# Fitting a nanobody to a MORN repeat protein

A surface built from strands and a short loop offers a binder a mixture of oily side chains, charges and backbone groups. Covering the oily parts displaces water, but any polar group buried along with them needs a new partner. This was the problem posed by a MORN repeat-containing protein from Marseilleviridae.

Target sequence: MERFLAYQERVSVSCVFPETEEREEFEVGAQHTIYRRENFVKGTQTRQGKSLVRTTTIKWQLGEWGMTSKNFVVEQRGTYDNNELSGYFVSETFSEILGKRTRICWNEWLYLGGERIKKY

Starting nanobody: QVQLQESGGGLVQAGGSLRLSCAASGNIFSVNVMGWYRQAPGKEREFVAGISSGGSTDYADSVKGRFTISRDNAKNTVYLQMNSLKPEDTAVYYCAVFIIDPRRASSIESYWGQGTQVTVSS

Structure prediction before any mutation:
């Protein structure tokens, strides 16, 4: 097991990075929810930094133990630079019944300047 | 524990109206959806209408323009005004509340009423 803390190479630059803030938002519809946890340049709507978006589609059915939800969940995670995706972007899709998730699919892309460069 | 009590069902002639009510007892928390589902004999339970605690509504296509959902958050009560009723609307109508924790990836709690019969005769 490696025990070294990696030395982080700091690029010394004479610039000021914009101050950012994390915002949580959610929308609750009758058959869906959307949860967002995203970082923005303070005072703006410009995405800068990590982003998580979870979209849940709810279907209710009568089962052996009463009514249960059968959810389809898409979680999307990436990093933005000035409103553009930059770096790895992951999209996972699950089914979820009684809190138990089963992965349906997983997709990963590499973005540079908002453009998809590679799909894994 | 949340309990739901539906009322307002019954027999009505085609073209008539009914108003369903459903009162929730217990703590349904501040973020929830209340709604109505129905089940006709031999068919799966289907969505009719829903309303979030913030007032957002949705309707099944088959009832748009005829049914109106509303809620009284102070009483934790949801209403379904059903107008221009058709024989195809005949079903047991179930009230539901879904308690939502938007920060948790996997937790939506659901509670259901026992149902109220709506019968629309021609």
């Amino acid at each position: 097991m490696e025990r070294f803390l990696a030395y982080q190479e700091r690029v010394s630059v004479s610039c000021v990075f914009p101050e950012t803030e994390e915002r949580e938002e959610f929308e609750v519809g009758a058959q869906h929810t959307i949860y967002r946890r995203e970082n923005f340049v303070k005072g703006t709507q410009t995405r800068q930094g990590k982003s998580l978006v979870r979209t849940t589609t709810i279907k209710w059915q009568l089962g052996e133990w009463g009514m249960t939800s059968k959810n389809f969940v898409v979680e999307q995670r990436g990093t933005y630079d000035n409103n553009e995706l930059s770096g790895y972007f992951v999209s996972e899709t699950f089914s979820e019944i009684l809190g138990k998730r089963t992965r349906i699919c997983w997709n990963e892309w590499l973005y540079l300047g908002g453009e998809r460069i590679k799909k894994y | 524990q949340v309990q739901l009590q539906e009322s307002g069902g019954g027999l009505v002639q085609a073209g008539g109206s009914l108003r369903l009510s459903c009162a929730a007892s217990g703590n349904i928390f501040s973020v929830n959806v209340m709604g109505w589902y129905r089940q006709a004999p031999g068919k799966e339970r289907e969505f009719v209408a829903g309303i979030s605690s913030g007032g957002s509504t949705d309707y099944a296509d088959s009832v748009k323009g005829r049914f109106t959902i509303s809620r009284d958050n102070a009483k934790n009560t949801v209403y379904l005004q059903m107008n221009s009723l058709k024989p195809e609307d005949t079903a047991v109508y179930y009230c539901a509340v879904f308690i939502i924790d938007p920060r948790r990836a996997s937790s939506i709690e659901s509670y259901w009423g026992q149902g109220t019969q709506v019968t629309v005769s021609s």

Residues are numbered sequentially along each chain, not by an antibody convention. All structures, and all verdicts on whether an edit strengthened, weakened or maintained binding, came from computation rather than experiment. The starting nanobody, which could not be placed reliably on the target, was the first lead.

## Trial 1: I100V and I108D

The CDR3 edits I100V and I108D were expected to hurt. One shortened a hydrophobic side chain and the other introduced a charge, but with neither design reliably placed, contacts could not explain the result.

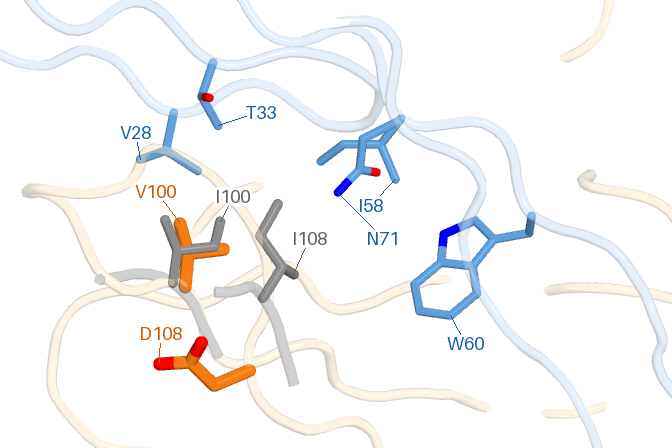
I100V and I108D near target V28, T33, I58, W60 and N71, with old side chains gray, new ones orange and target residues blue. The close-ups each come from a single predicted structure, whose polar contacts are dashed; the description keeps to bonds found in a majority of the models.

## Trial 2: D58V and R104Q

For D58V in CDR2 and R104Q in CDR3, the predicted effect was negative. Each removed a charge, but the binding mode remained unresolved and the start stayed the current lead.

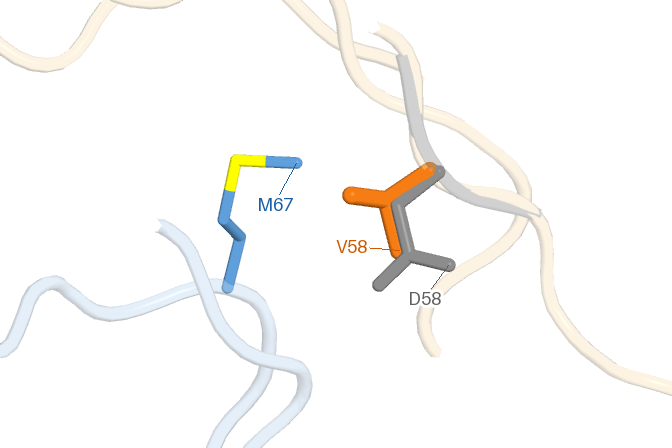
D58V with target M67, the old binder laid onto the new pose.

## Trial 3: S30R, F98L and S107L

With S30R, F98L and S107L, the nanobody was predicted to bind more tightly. A defined pose emerged, with both CDR3 leucines against target W60 and M67, while R30 in CDR1 made no consistent contact. Leucine suits such a nonpolar patch, which plausibly anchored the loop, although no edit was tested alone. All three were carried forward.

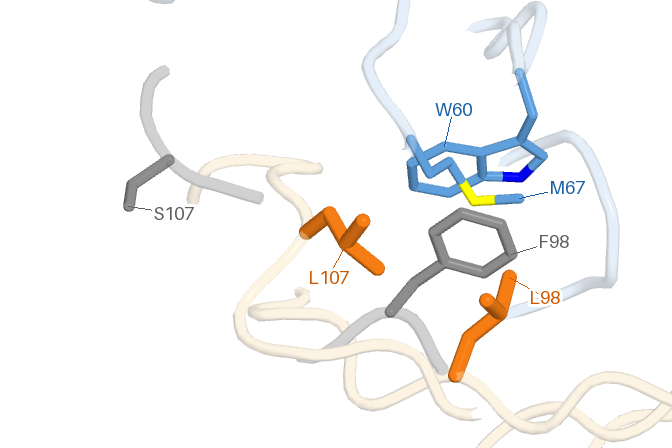
F98L and S107L beside target W60 and M67.

## Trial 4: R103Y and R104Y

R103Y and R104Y in CDR3 came out ahead in the prediction. Binder residue 103 gave up a salt bridge to target E24 but still lay against F26 and Y35 and hydrogen-bonded through its backbone to R54. Residue 104 only grazed target N71 and E96 before and after, while binder D58 gained contact with target Q31. The contacts offered no clear cause for the gain. This became the current lead.

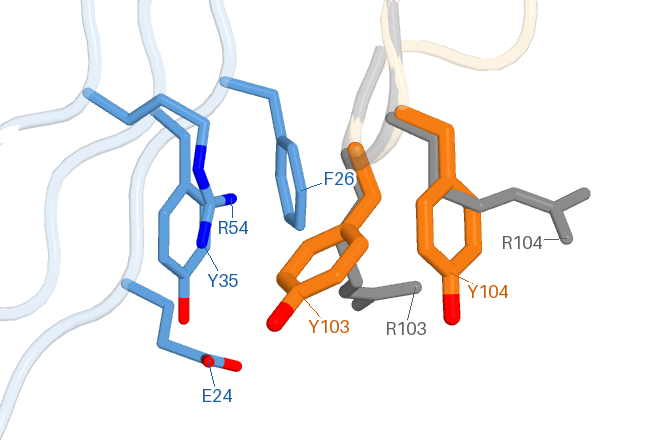
R103Y and R104Y with target E24, F26, Y35 and R54.

## Trial 5: D58E and A105G

Combining D58E with A105G was expected to hurt. The longer glutamate traded packing against target Q31 for contact with G29 and hydrogen bonds to H32 and the backbone of A30 and Q31. Glycine loosened the alanine's contacts with target T33, T56, I58 and N71. Other contacts shifted too, and binder S52 lost its bond to the target V28 backbone. The new hydrogen bonds apparently did not repay these losses.

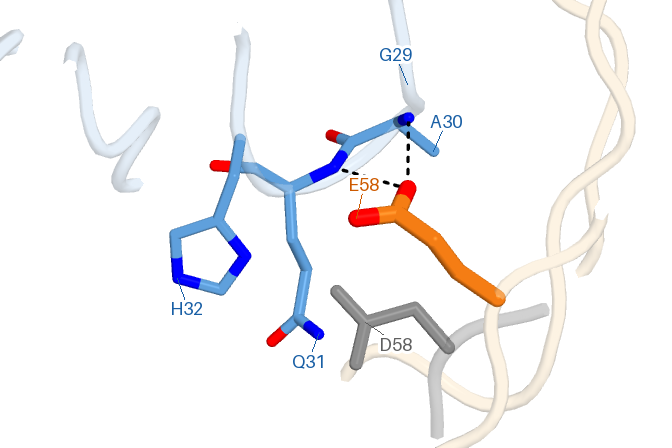
D58E beside target G29, A30, Q31 and H32.

## Trial 6: G50D and S110F

G50D and S110F had a strongly negative predicted effect. Binder G50 in CDR2 had just brushed target A30, and S110 in CDR3 had just brushed M67; afterwards no reliable pose remained. A buried carboxylate or a crowded phenyl ring could have been responsible.

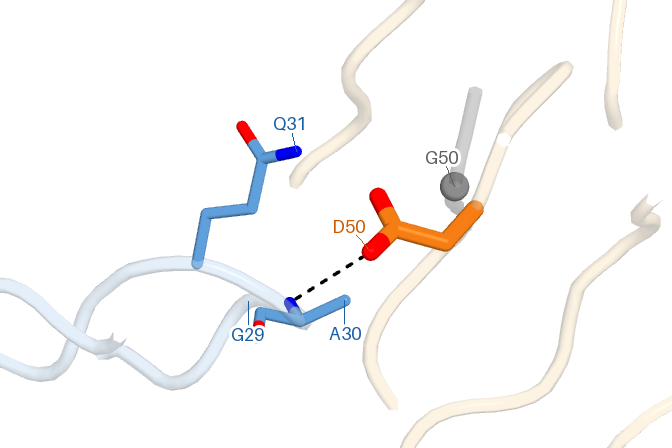
G50D near target G29, A30 and Q31.

## Trial 7: Y104F and A105T

The variant with Y104F and A105T was predicted to bind more weakly. Phenylalanine stayed as peripheral as tyrosine. Threonine kept the alanine's packing against target T33, T56 and I58 and its backbone bond to N71, and added a hydrogen bond to T33. The contacts therefore did not explain the loss.

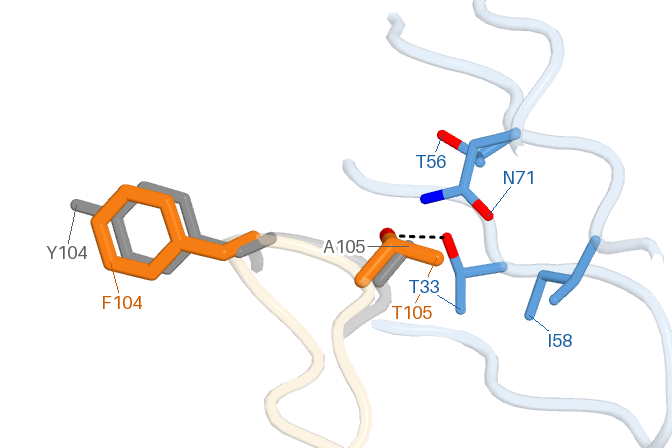
A105T and Y104F with target T33, T56, I58 and N71.

## Trial 8: Y103A and L107Q

Y103A with L107Q fell far behind in the prediction, and the pose became uncertain. Alanine removed the ring that had covered target F26 and Y35, while glutamine put a polar amide where leucine had met W60 and M67. Either could have undermined the hydrophobic attachment.

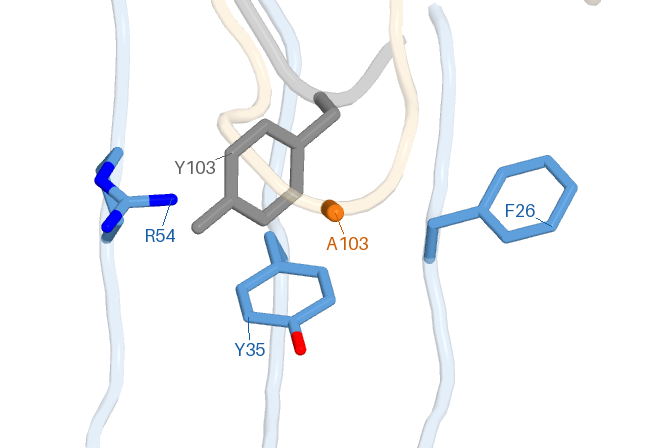
Y103A beside target F26, Y35 and R54.

## Trial 9: A105P and L107R

A105P and L107R were expected to hurt badly. No dependable pose survived. Proline restricts the backbone and lacks an amide hydrogen, possibly disturbing the bond to target N71, and arginine brought charge to the site facing W60 and M67.

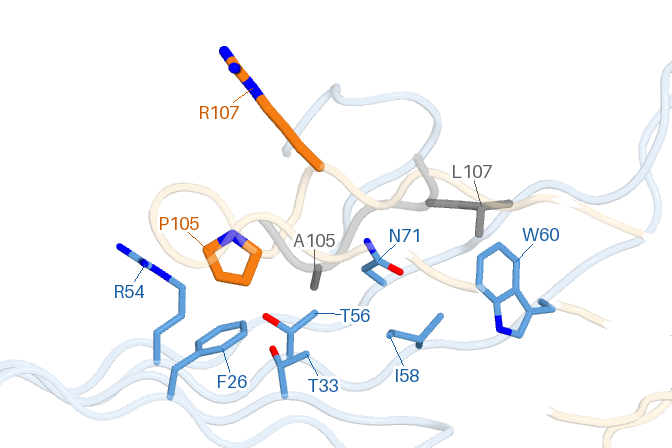
A105P and L107R with target F26, T33, R54, T56, I58, W60 and N71.

## Trial 10: S56T and Y104V

With S56T and Y104V, predicted binding was much weaker. The pose was lost, although binder S56 in CDR2 had only skimmed target V28 and H32, and Y104 had little contact. Both replacements branch close to the backbone and may have distorted their loops.

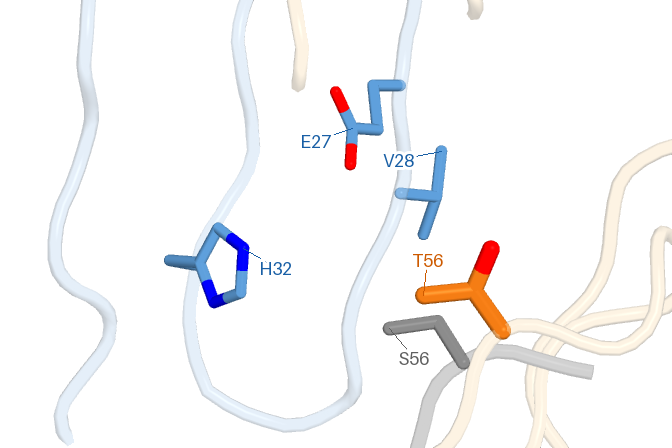
S56T near target E27, V28 and H32.

## Trial 11: Y59F, Y103D and L107Y

The predicted effect of Y59F, Y103D and L107Y was heavily negative, leaving the placement uncertain. Binder Y59 had hardly reached target Q31, so the CDR3 edits seemed likelier causes. Aspartate would cover target F26 and Y35 poorly and might repel E24, while tyrosine might not fit the leucine's space against W60 and M67.

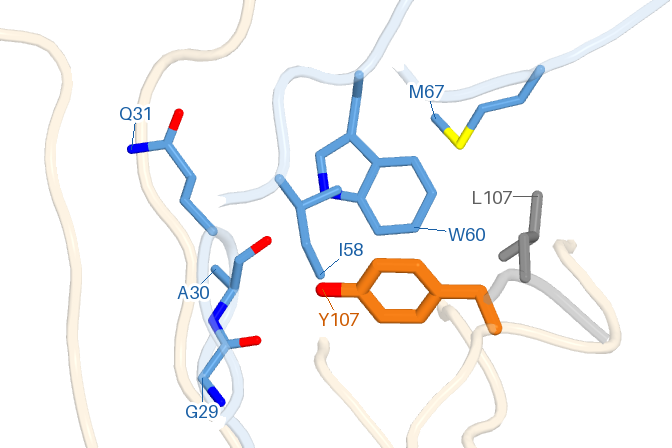
L107Y with target G29, A30, Q31, I58, W60 and M67, the variant laid onto the earlier design's pose.

## Trial 12: N32I, S56A and S110G

N32I, S56A and S110G came out far behind in the prediction. These polar binder residues had made only glancing contacts: N32 in CDR1 with target V28, S56 with V28 and H32, and S110 with M67. Such light contacts did not explain why the pose disappeared.

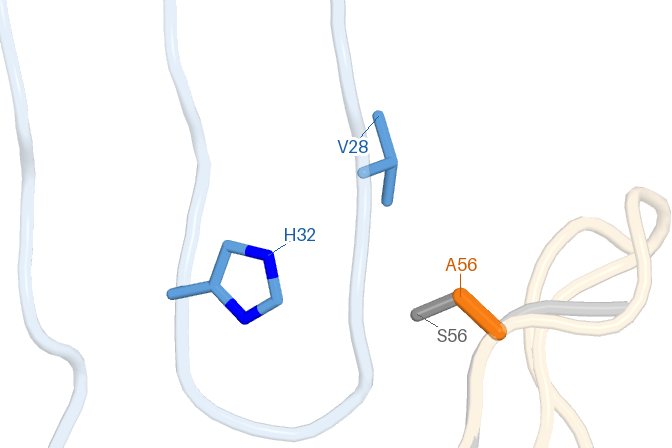
S56A near target V28 and H32, the variant laid onto the earlier design's pose.

## Trial 13: G50L and A105G

Pairing G50L with A105G was expected to help. Where glycine had grazed target A30, L50 reached W60. G105 gave up packing against target T33, T56 and I58 but kept the backbone bond to N71. Binder Y37 gained target L62, and S52 and S56 gained G29, while binder V33 and F47 withdrew from A30, and F47 from Q31. Because A105G had also appeared in a losing pair, fuller burial of W60 was the more plausible benefit, though it was not isolated. Both edits entered the current lead.

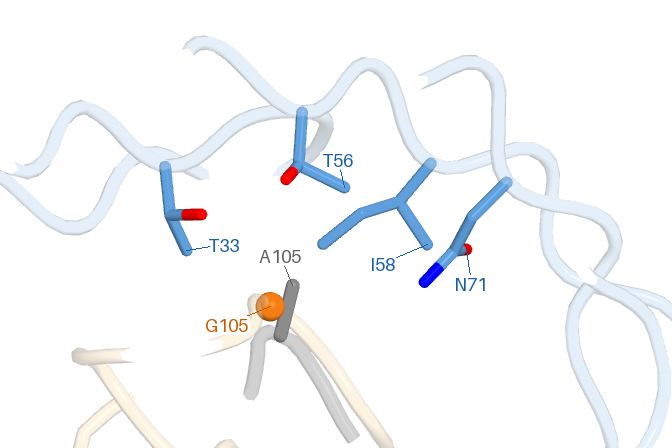
A105G beside target T33, T56, I58 and N71.

## Trial 14: Y103R and S106G

Y103R with S106G left predicted binding about unchanged. Arginine restored the salt bridge to target E24, retaining contact with F26 and Y35 and the backbone bond to R54, but not the tyrosine's packing against R54. Binder residue 106 stayed marginal to target N71. Neither edit was kept.

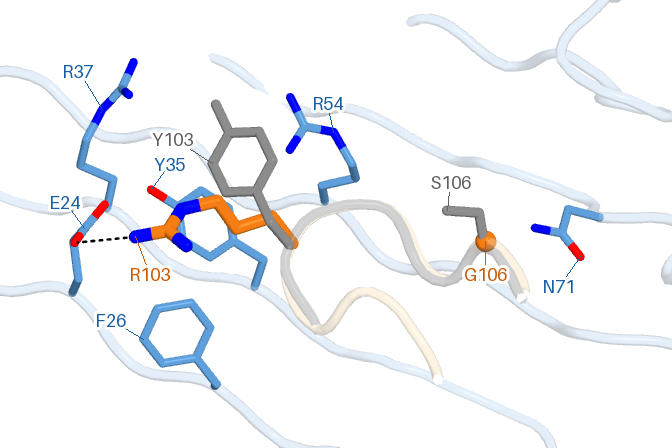
Y103R and S106G with target E24, F26, Y35, R37, R54 and N71.

## Trial 15: S52R

S52R alone was predicted to bind far more weakly. This CDR2 serine had hydrogen-bonded to the target V28 backbone and nestled against G29. With arginine the pose was no longer reliable, probably because so close an approach left no room for a long side chain.

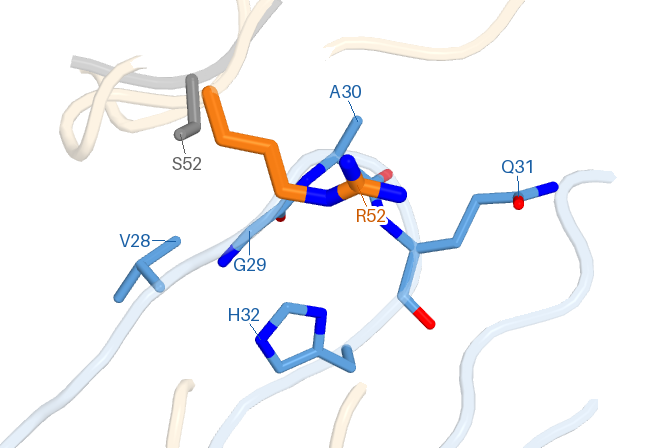
S52R with target V28, G29, A30, Q31 and H32, the variant laid onto the earlier design's pose.

## Trial 16: Y103R

On its own, Y103R had a positive predicted effect and was kept. Arginine again paired with target E24, lay against F26 and Y35, and held the backbone bond to R54. It could apparently cover the rings much as tyrosine had while also satisfying a charge. This suggested that S106G had cancelled the benefit in trial 14, perhaps by loosening the loop, and that R104Y had driven the gain in trial 4.

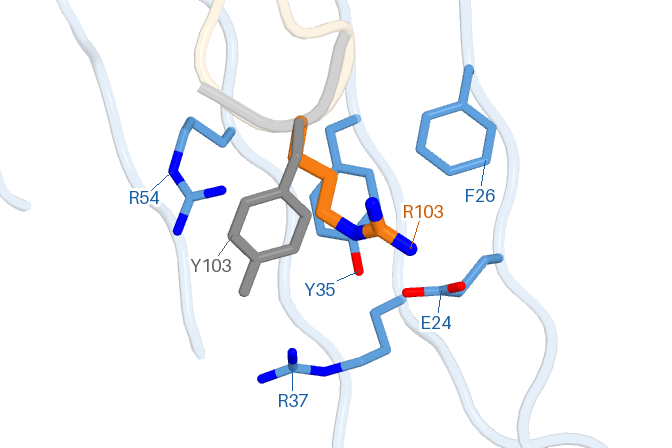
Y103R with target E24, F26, Y35, R37 and R54.

## What the target asks of a binder

The best design came from trial 16 and carried S30R, G50L, F98L, R104Y, A105G and S107L. It had a confidently modelled interface and came out far ahead of the start in the prediction.

Final sequence: QVQLQESGGGLVQAGGSLRLSCAASGNIFRVNVMGWYRQAPGKEREFVALISSGGSTDYADSVKGRFTISRDNAKNTVYLQMNSLKPEDTAVYYCAVLIIDPRYGSLIESYWGQGTQVTVSS

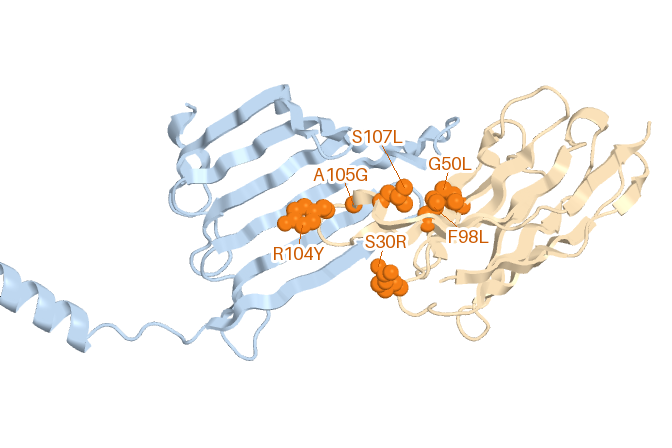
The final complex, with the target pale blue, the binder pale orange and side chains that differ from the start as orange spheres.

The predictions favored hydrophobic cover for target W60, L62 and M67. Binder leucines at 50, 98 and 107 supplied it, along with I100 and framework Y37, R45 and W112.

Along the strands, they favored arginine at binder position 103, spanning target F26 and Y35 to reach E24. Binder Y104 rested against target R54, and the backbone of residues 103 to 105 bonded to target R54, T56 and N71. Around target residues 28 to 31, the preferred partners were short and polar: binder S52, S56 and D58.

The clearest thing to avoid was arginine at binder position 52. Acidic residues at 50 or 103, polar or bulkier replacements for L107, and proline at 105 also accompanied large predicted losses, though only in combination with other edits. Extra hydrogen bonds did not guarantee a better prediction.